# Designing a minibinder for rubrerythrin

The target is rubrerythrin from Syntrophomonadaceae.

Target sequence: MSSYEVSPQLISKIERIIDHDFEAMSLLAEVSEDIRDPTVRALITDIIGDEYGHVRFFTLLLASVTTIPVKTKMNEEYSVNLEEDNI

Starting binder: SEEELEEEVREAYDRIMERMREMASEQMDEDSPAFKRFLKGLEADRKAFEKILKEKGPEALVHPLRFMERKLGLN

Backbone model:
């Protein structure tokens, strides 16, 4: 099993999470427009902020799991022995 | 060259973060604790971005950044 390859299904799921986070941001902003209680609005604002944190994290996760083979010293030794199977 | 791609990737990252800051300022009061946490998170994100760039190279960031550009309407 190649530990450096990730399935297209995993990538798609991460992208869907990001899509849902953006959708949640928009809906939460709409909900907040109809609420006048400043305590409740502050809680909604906190949740919107969390969604931005999620988007930022999942974008970086997507980058972390999307592998273009980049050699390190340890991988370079093993890759020389198994060039076609693992870069 | 890899240096040219790195610069392009950094520029795309900057555009994405600026657009997200603009959106966040429209959705959150800029004086709110949530917005201040968002701004602080951008600092941490920059560090993680640079680490990925160093460890995996700029090619690993092309797809995720293009995906984000599409979601944010940046082309």
């Amino acid at each position: 099993m190649s530990s450096y390859e990730v399935s297209p299904q995993l990538i798609s799921k991460i992208e869907r999470i990001i899509d849902h986070d953006f959708e949640a941001m928009s809906l939460l902003a709409e909900v907040s427009e109809d609420i006048r209680d400043p305590t409740v609005r502050a809680l909604i604002t906190d949740i919107i902020g969390d969604e931005y944190g999620h988007v930022r994290f999942f974008t970086l996760l997507l980058a972390s799991v999307t592998t273009i083979p980049v050699k390190t010293k340890m991988n370079e030794e093993y890759s020389v022995n198994l060039e076609e199977d693992n870069i | 060259s890899e240096e040219e791609l790195e610069e392009e990737v950094r520029e795309a990252y900057d555009r994405i973060m600026e657009r997200m800051r603009e959106m966040a300022s429209e959705q959150m009061d800029e004086d709110s604790p949530a917005f201040k946490r968002f701004l602080k998170g951008l600092e941490a994100d920059r560090k993680a971005f640079e680490k990925i760039l160093k460890e995996k190279g700029p090619e690993a960031l092309v797809h995720p950044l293009r995906f984000m550009e599409r979601k944010l309407g940046l082309n």

All structures and binding outcomes here come from computation, and none has been measured.

## Mutant 1

Q: What do M20I, H63E and K71Y do to the starting binder?

A: Predicted binding is much weaker, so the start remains the working design. Originally M20 rests against target Y52 and R56, H63 hydrogen-bonds to target E15, and K71 forms a salt bridge with target D19 while touching F22. The mutant cannot be placed reliably on the target. An acid facing E15 and a lost charge beside D19 are plausible costs, but they are not separated here.

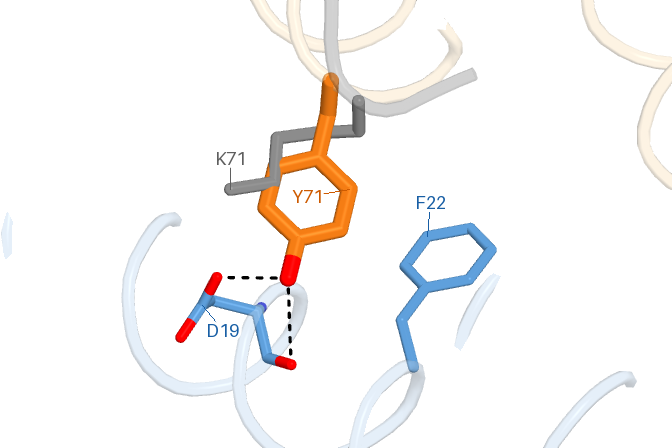
K71Y beside target D19 and F22, with the old side chain gray, the new one orange and target residues blue. Throughout, dashed lines are the polar contacts of just the one model drawn; the text goes by what most predictions agree on, which may be fewer bonds.

## Mutant 2

Q: How does V62I, in the binder's third helix, affect binding?

A: The prediction hardly moves, and the mutation is not kept. Neither valine nor the slightly larger isoleucine makes lasting contact with the target.

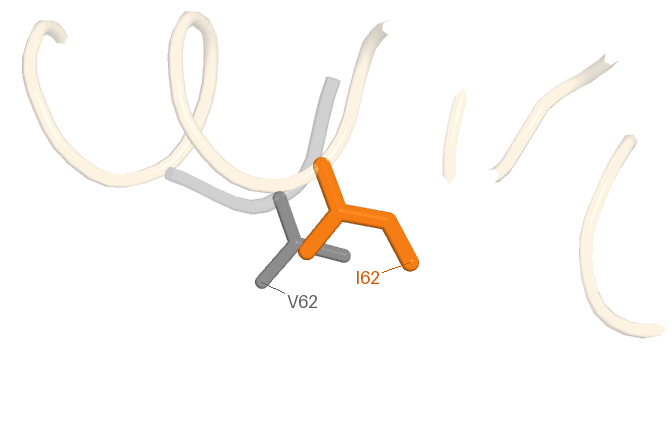
V62I, with no target residue near enough to draw.

## Mutant 3

Q: What follows from combining R37Q, F67N and K71Y?

A: The set is expected to hurt badly and is dropped. In the working design, R37 and K71 pair with target D46 and D19, while F67 lies against target E15 and I18. No dependable binding arrangement emerges for the mutant. Removing positive charges and an aromatic surface could each contribute.

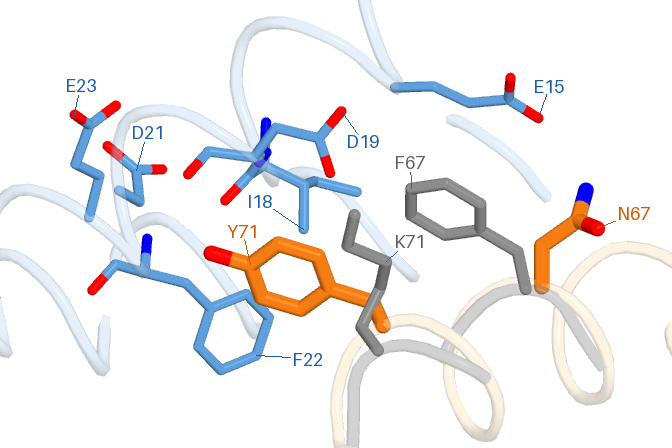
K71Y and F67N, overlaid on the earlier design's pose, near target E15, I18, D19 and F22.

## Mutant 4

Q: What does K71Y do alone?

A: It makes predicted binding much weaker, and lysine stays. The tyrosine, in the third helix, still touches target F22 and both contacts and hydrogen-bonds to D19, but the salt bridge is gone. A neutral hydrogen bond appears to be a poor substitute for charge pairing here. This mutation could explain much of the loss in mutants 1 and 3, though that does not clear its companions.

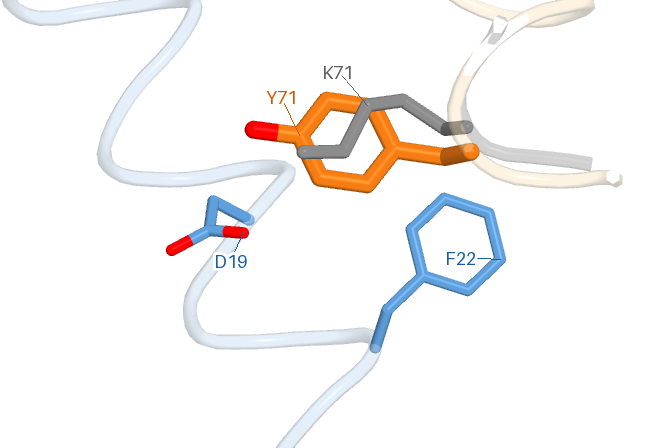
K71Y with target D19 and F22.

## Mutant 5

Q: Does E55D, in the binder's second helix, matter?

A: Predicted binding stays about level, and the working design is unchanged. The mutation shortens the side chain while preserving its charge, and neither acid engages the target consistently.

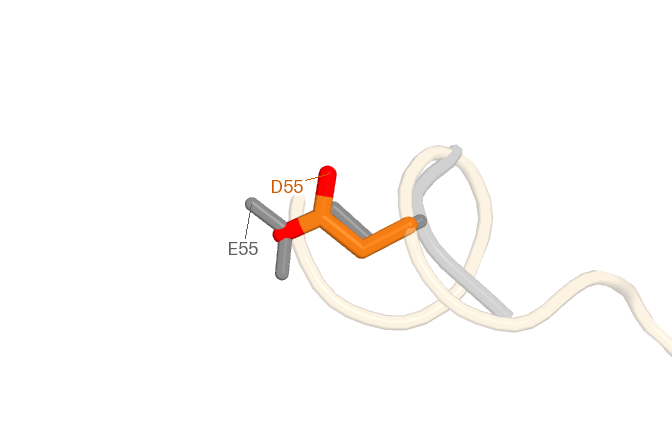
E55D, with no target residue within drawing range.

## Mutant 6

Q: What is the effect of L61F, in the third helix?

A: Predicted binding is stronger, and this becomes the working design. Leucine only grazes target A63, whereas phenylalanine settles against it. Alanine's small side chain leaves room for a neighbor, and the larger ring probably covers this nonpolar patch more fully. The gain comes even though binder M28 loses contact with target I48.

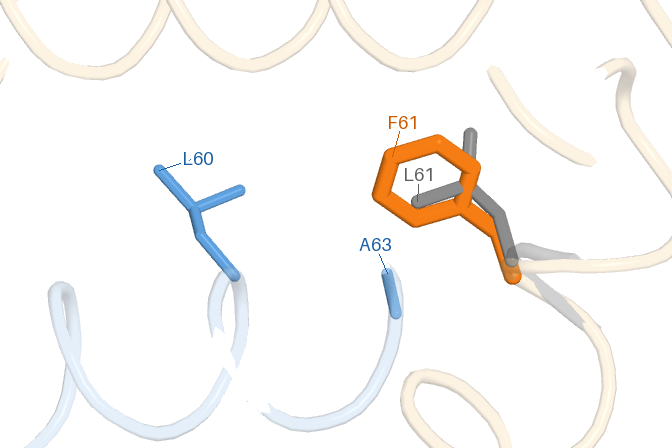
L61F beside target L60 and A63.

## Mutant 7

Q: How does the working design respond to M28N, A60Q and F61Y?

A: With much weaker predicted binding, so none is adopted. M28, in the loop after the first helix, covers target T45, G49 and Y52; asparagine retains only T45, adding a hydrogen bond to its backbone. Q60 exchanges alanine's contact with target T67 for contact and a backbone hydrogen bond with T66. Y61 keeps target A63 and adds L60.

The binder also shifts, and its A24 and Q27 lose their hydrogen bonds to target Y52. Loosening that region may outweigh the new contacts, although no single mutation can be blamed.

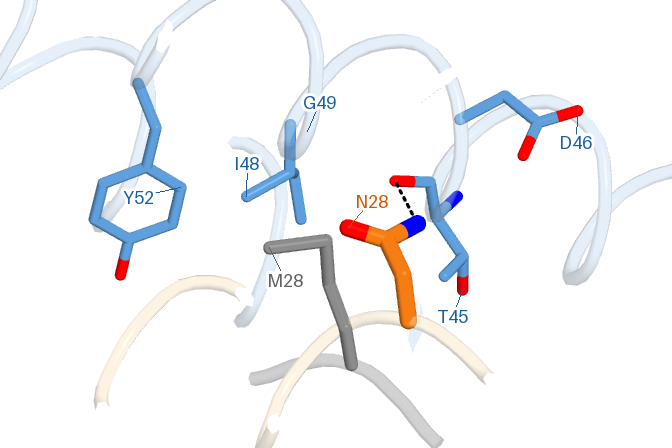
M28N near target T45, D46, I48, G49 and Y52.

## Mutant 8

Q: What happens with G41E, in the second helix?

A: This mutation is expected to help, and it joins L61F in the working design. Glycine scarcely reaches target R56, but glutamate forms a salt bridge with it. A polar side chain long enough to meet the arginine is a likely benefit, and replacing glycine may also steady the helix. Elsewhere, binder M28 regains target I48, and binder R37 trades its salt bridge with target D46 for a hydrogen bond to that residue's backbone.

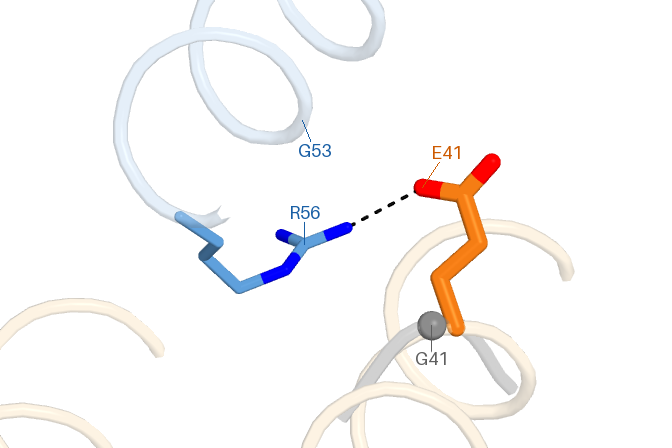
G41E with target G53 and R56.

## Mutant 9

Q: What comes of A24L, A48I and A60I, one in each helix?

A: Predicted binding becomes far weaker, and the alanines stay. L24 still touches target Y52 but lacks the backbone hydrogen bond that A24 makes to it. I48 presses on target L60, which alanine only brushes, and I60 replaces faint contacts around target A63, T66 and I68 with a firmer one at T67.

The binder moves, its Q27 leaving target Y52 and its M23 leaving target F22. The added bulk may prevent close seating, though which position is responsible is unresolved.

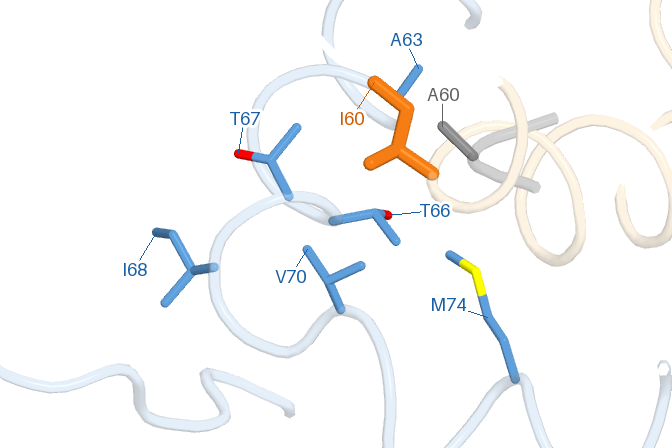
A60I near target A63, T66, T67 and I68.

## Mutant 10

Q: How do M17W, F38Y and V62I fare together?

A: They give stronger predicted binding, and all enter the working design. In the first helix, M17 touches only target R56, while tryptophan extends across R56, T59 and L60. In the second, Y38 preserves phenylalanine's contacts with target Y52 and R56. I62 still has no steady partner on the target. Meanwhile, binder M20, M23 and M28 lose contact with target V55, F22 and I48, respectively.

The broad tryptophan ring is a plausible source of the gain, since it can cover both arginine and nonpolar surface. V62I alone changed little in mutant 2, but neither aromatic mutation is tested separately.

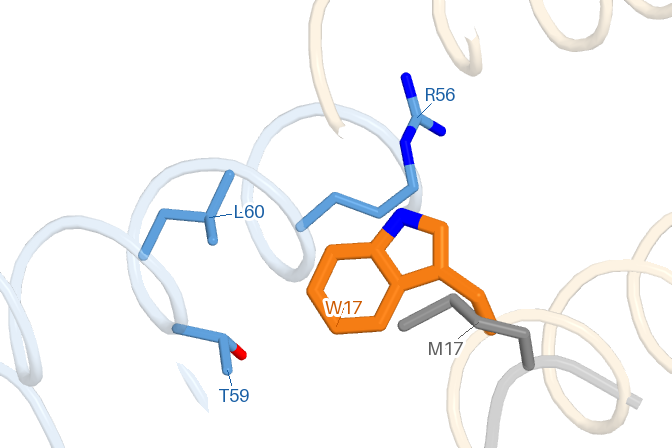
M17W with target R56, T59 and L60.

## Mutant 11

Q: What does K56R, late in the second helix, change?

A: Predicted binding is essentially the same, so lysine is retained. K56 touches target S64 and hydrogen-bonds to the backbone of S64 and T66. Arginine preserves these interactions, adds a backbone hydrogen bond to target A63 and reaches V65 and I68. Either long, basic donor seems adequate, and the extra contacts bring no clear predicted benefit.

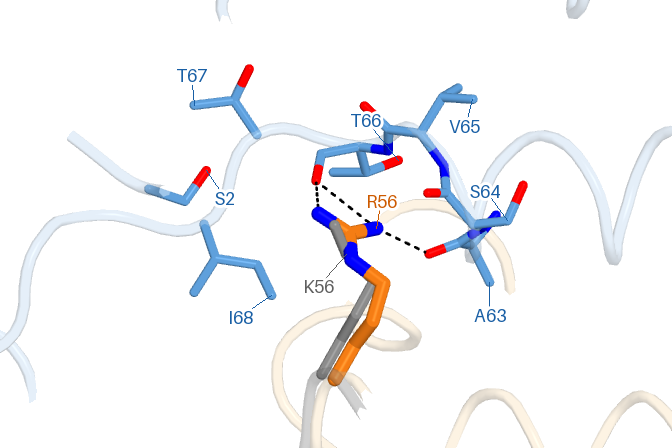
K56R beside target A63, S64, V65, T66, T67 and I68.

## Mutant 12

Q: What is the result of L42K, also in the second helix?

A: It is expected to hurt severely and is discarded. Leucine makes only glancing contact with target R56, and lysine has no steady target contact, so direct interactions explain little. Leucine may support the binder's core, or the new positive charge may sit poorly near R56. Other contacts rearrange: binder M20, M23 and M28 gain some, while W17 loses target L60 and I52 loses target A63.

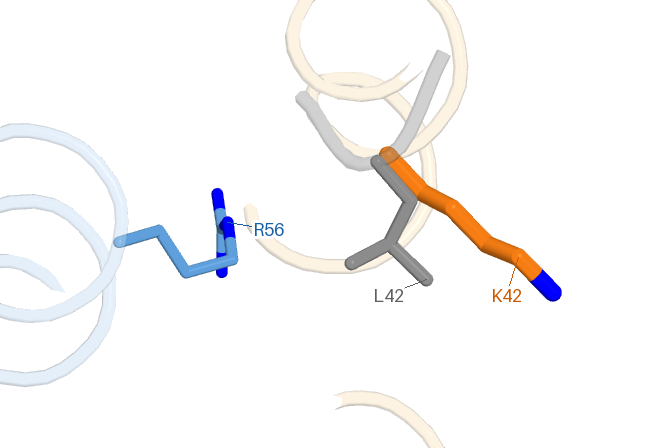
L42K near target R56.

## Mutant 13

Q: How does E41Q compare with the working design?

A: The two are about equal in predicted binding, and glutamate stays. The salt bridge to target R56 becomes a hydrogen bond from a neutral side chain of similar length. This suggests that the gain in mutant 8 owes more to polar reach or helix stability than to negative charge itself.

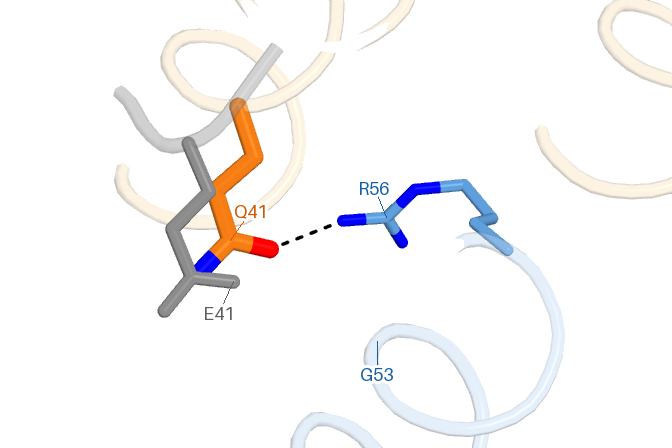
E41Q with target G53 and R56.

## Mutant 14

Q: What do M28W, E41H and E59K do in combination?

A: Much weaker binding is predicted, and the working design stands. W28 keeps methionine's contacts with target T45 and G49 and adds D46. H41 leans on target R56 without the salt bridge. In the third helix, E59 barely meets target T72, whereas K59 touches I68.

Binder A24 and Q27 lose their hydrogen bonds to target Y52, and binder A34 leaves target T45. The same losses accompany M28N in mutant 7, hinting that this loop is sensitive, but both mutants carry other changes.

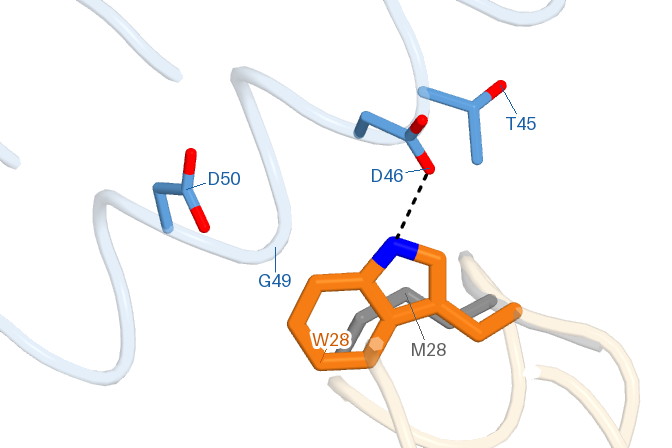
M28W near target T45, D46, G49 and D50, with the old binder overlaid on the new pose.

## Mutant 15

Q: Does F67Y, in the third helix, alter the prediction?

A: Not appreciably, and phenylalanine is kept. Both rings lie against target E15 and I18. The tyrosine also hydrogen-bonds to target D19 and the backbone of E15, but these bonds may merely repay the cost of removing water from the polar groups.

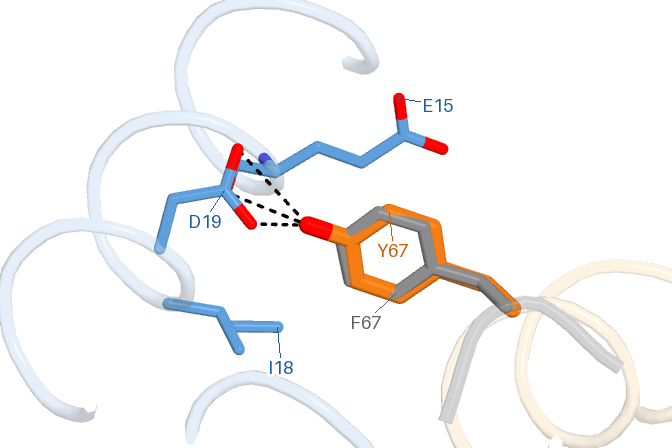
F67Y with target E15, I18 and D19.

## Mutant 16

Q: What about K71R?

A: Predicted binding holds steady, leaving the working design as it is. Like lysine, arginine forms a salt bridge with target D19 and rests against F22. Taken with mutant 4, this points to positive charge as the important feature at this position.

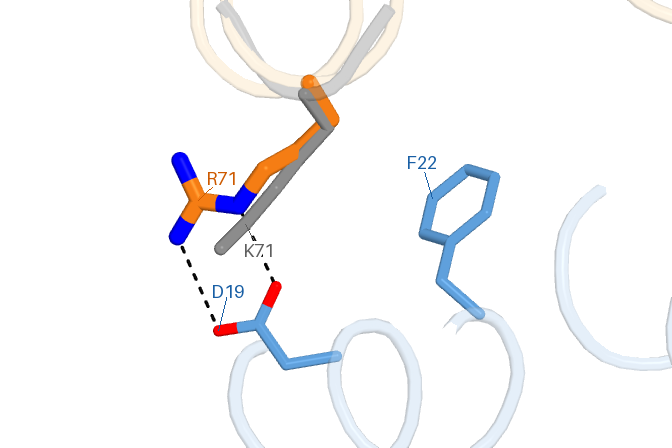
K71R with target D19 and F22.

## Mutant 17

Q: What does K56V do?

A: Valine makes predicted binding far weaker and is not adopted. Short and nonpolar, it cannot replace lysine's hydrogen bonds to the backbone of target S64 and T66, and it only skims A63, S64 and T67. Binder W17 and M20 gain contact with target V55 but lose L60 and R56, respectively, while binder I52 loses target A63. Since arginine is tolerated, a long hydrogen-bond donor probably secures this end of the interface.

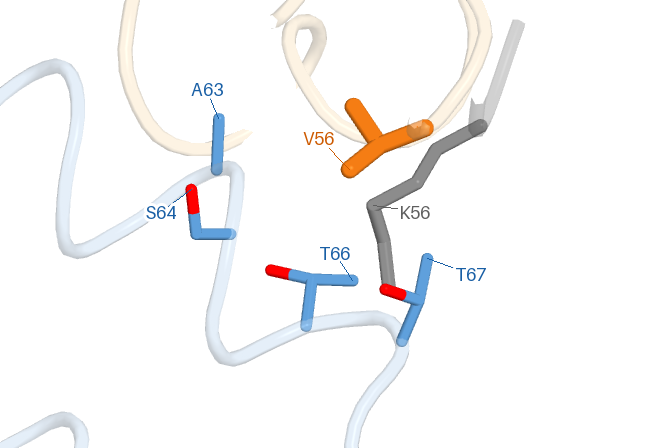
K56V near target A63, S64, T66 and T67.

## The final design

The best design is mutant 10, carrying M17W, F38Y, G41E, L61F and V62I. Its interface is modelled with confidence, and its predicted binding is much stronger than the starting binder's.

Final binder: SEEELEEEVREAYDRIWERMREMASEQMDEDSPAFKRYLKELEADRKAFEKILKEKGPEAFIHPLRFMERKLGLN

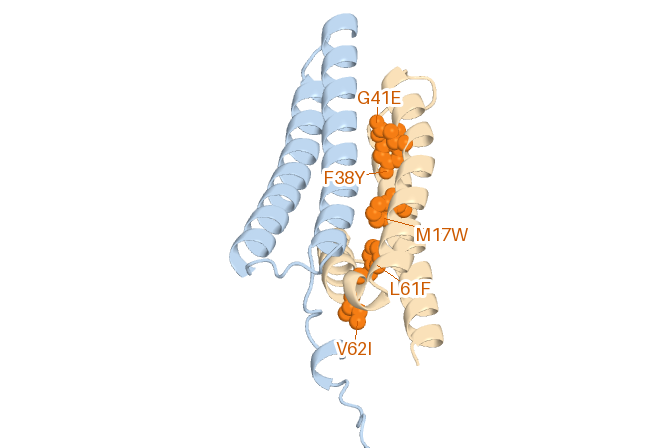
The final complex, with the target pale blue, the binder pale orange and side chains that differ from the start as orange spheres.

## What the predictions favor

The clearest preferences are for a positive side chain at binder position 71, facing target D19, and a long donor at binder position 56, reaching the target backbone at S64 and T66. Lysine or arginine serves at both. Around target R56, the predictions favor glutamate or glutamine at binder position 41, alongside the salt bridge from binder D45.

Aromatic residues suit binder position 61, where phenylalanine covers target A63, and 67, where phenylalanine or tyrosine meets target E15 and I18. Binder W17, spanning target R56, T59 and L60, is favored as part of a set with Y38 and I62. Binder M68 and L72 cover target F22 but are never varied.

The predictions argue against tyrosine at binder position 71, valine at 56 and lysine at 42. Combined mutations also suggest caution with bulk at binder positions 24, 48 and 60, and with replacing M28: those mutants lose the hydrogen bonds from binder A24 and Q27 to target Y52, which appear worth preserving.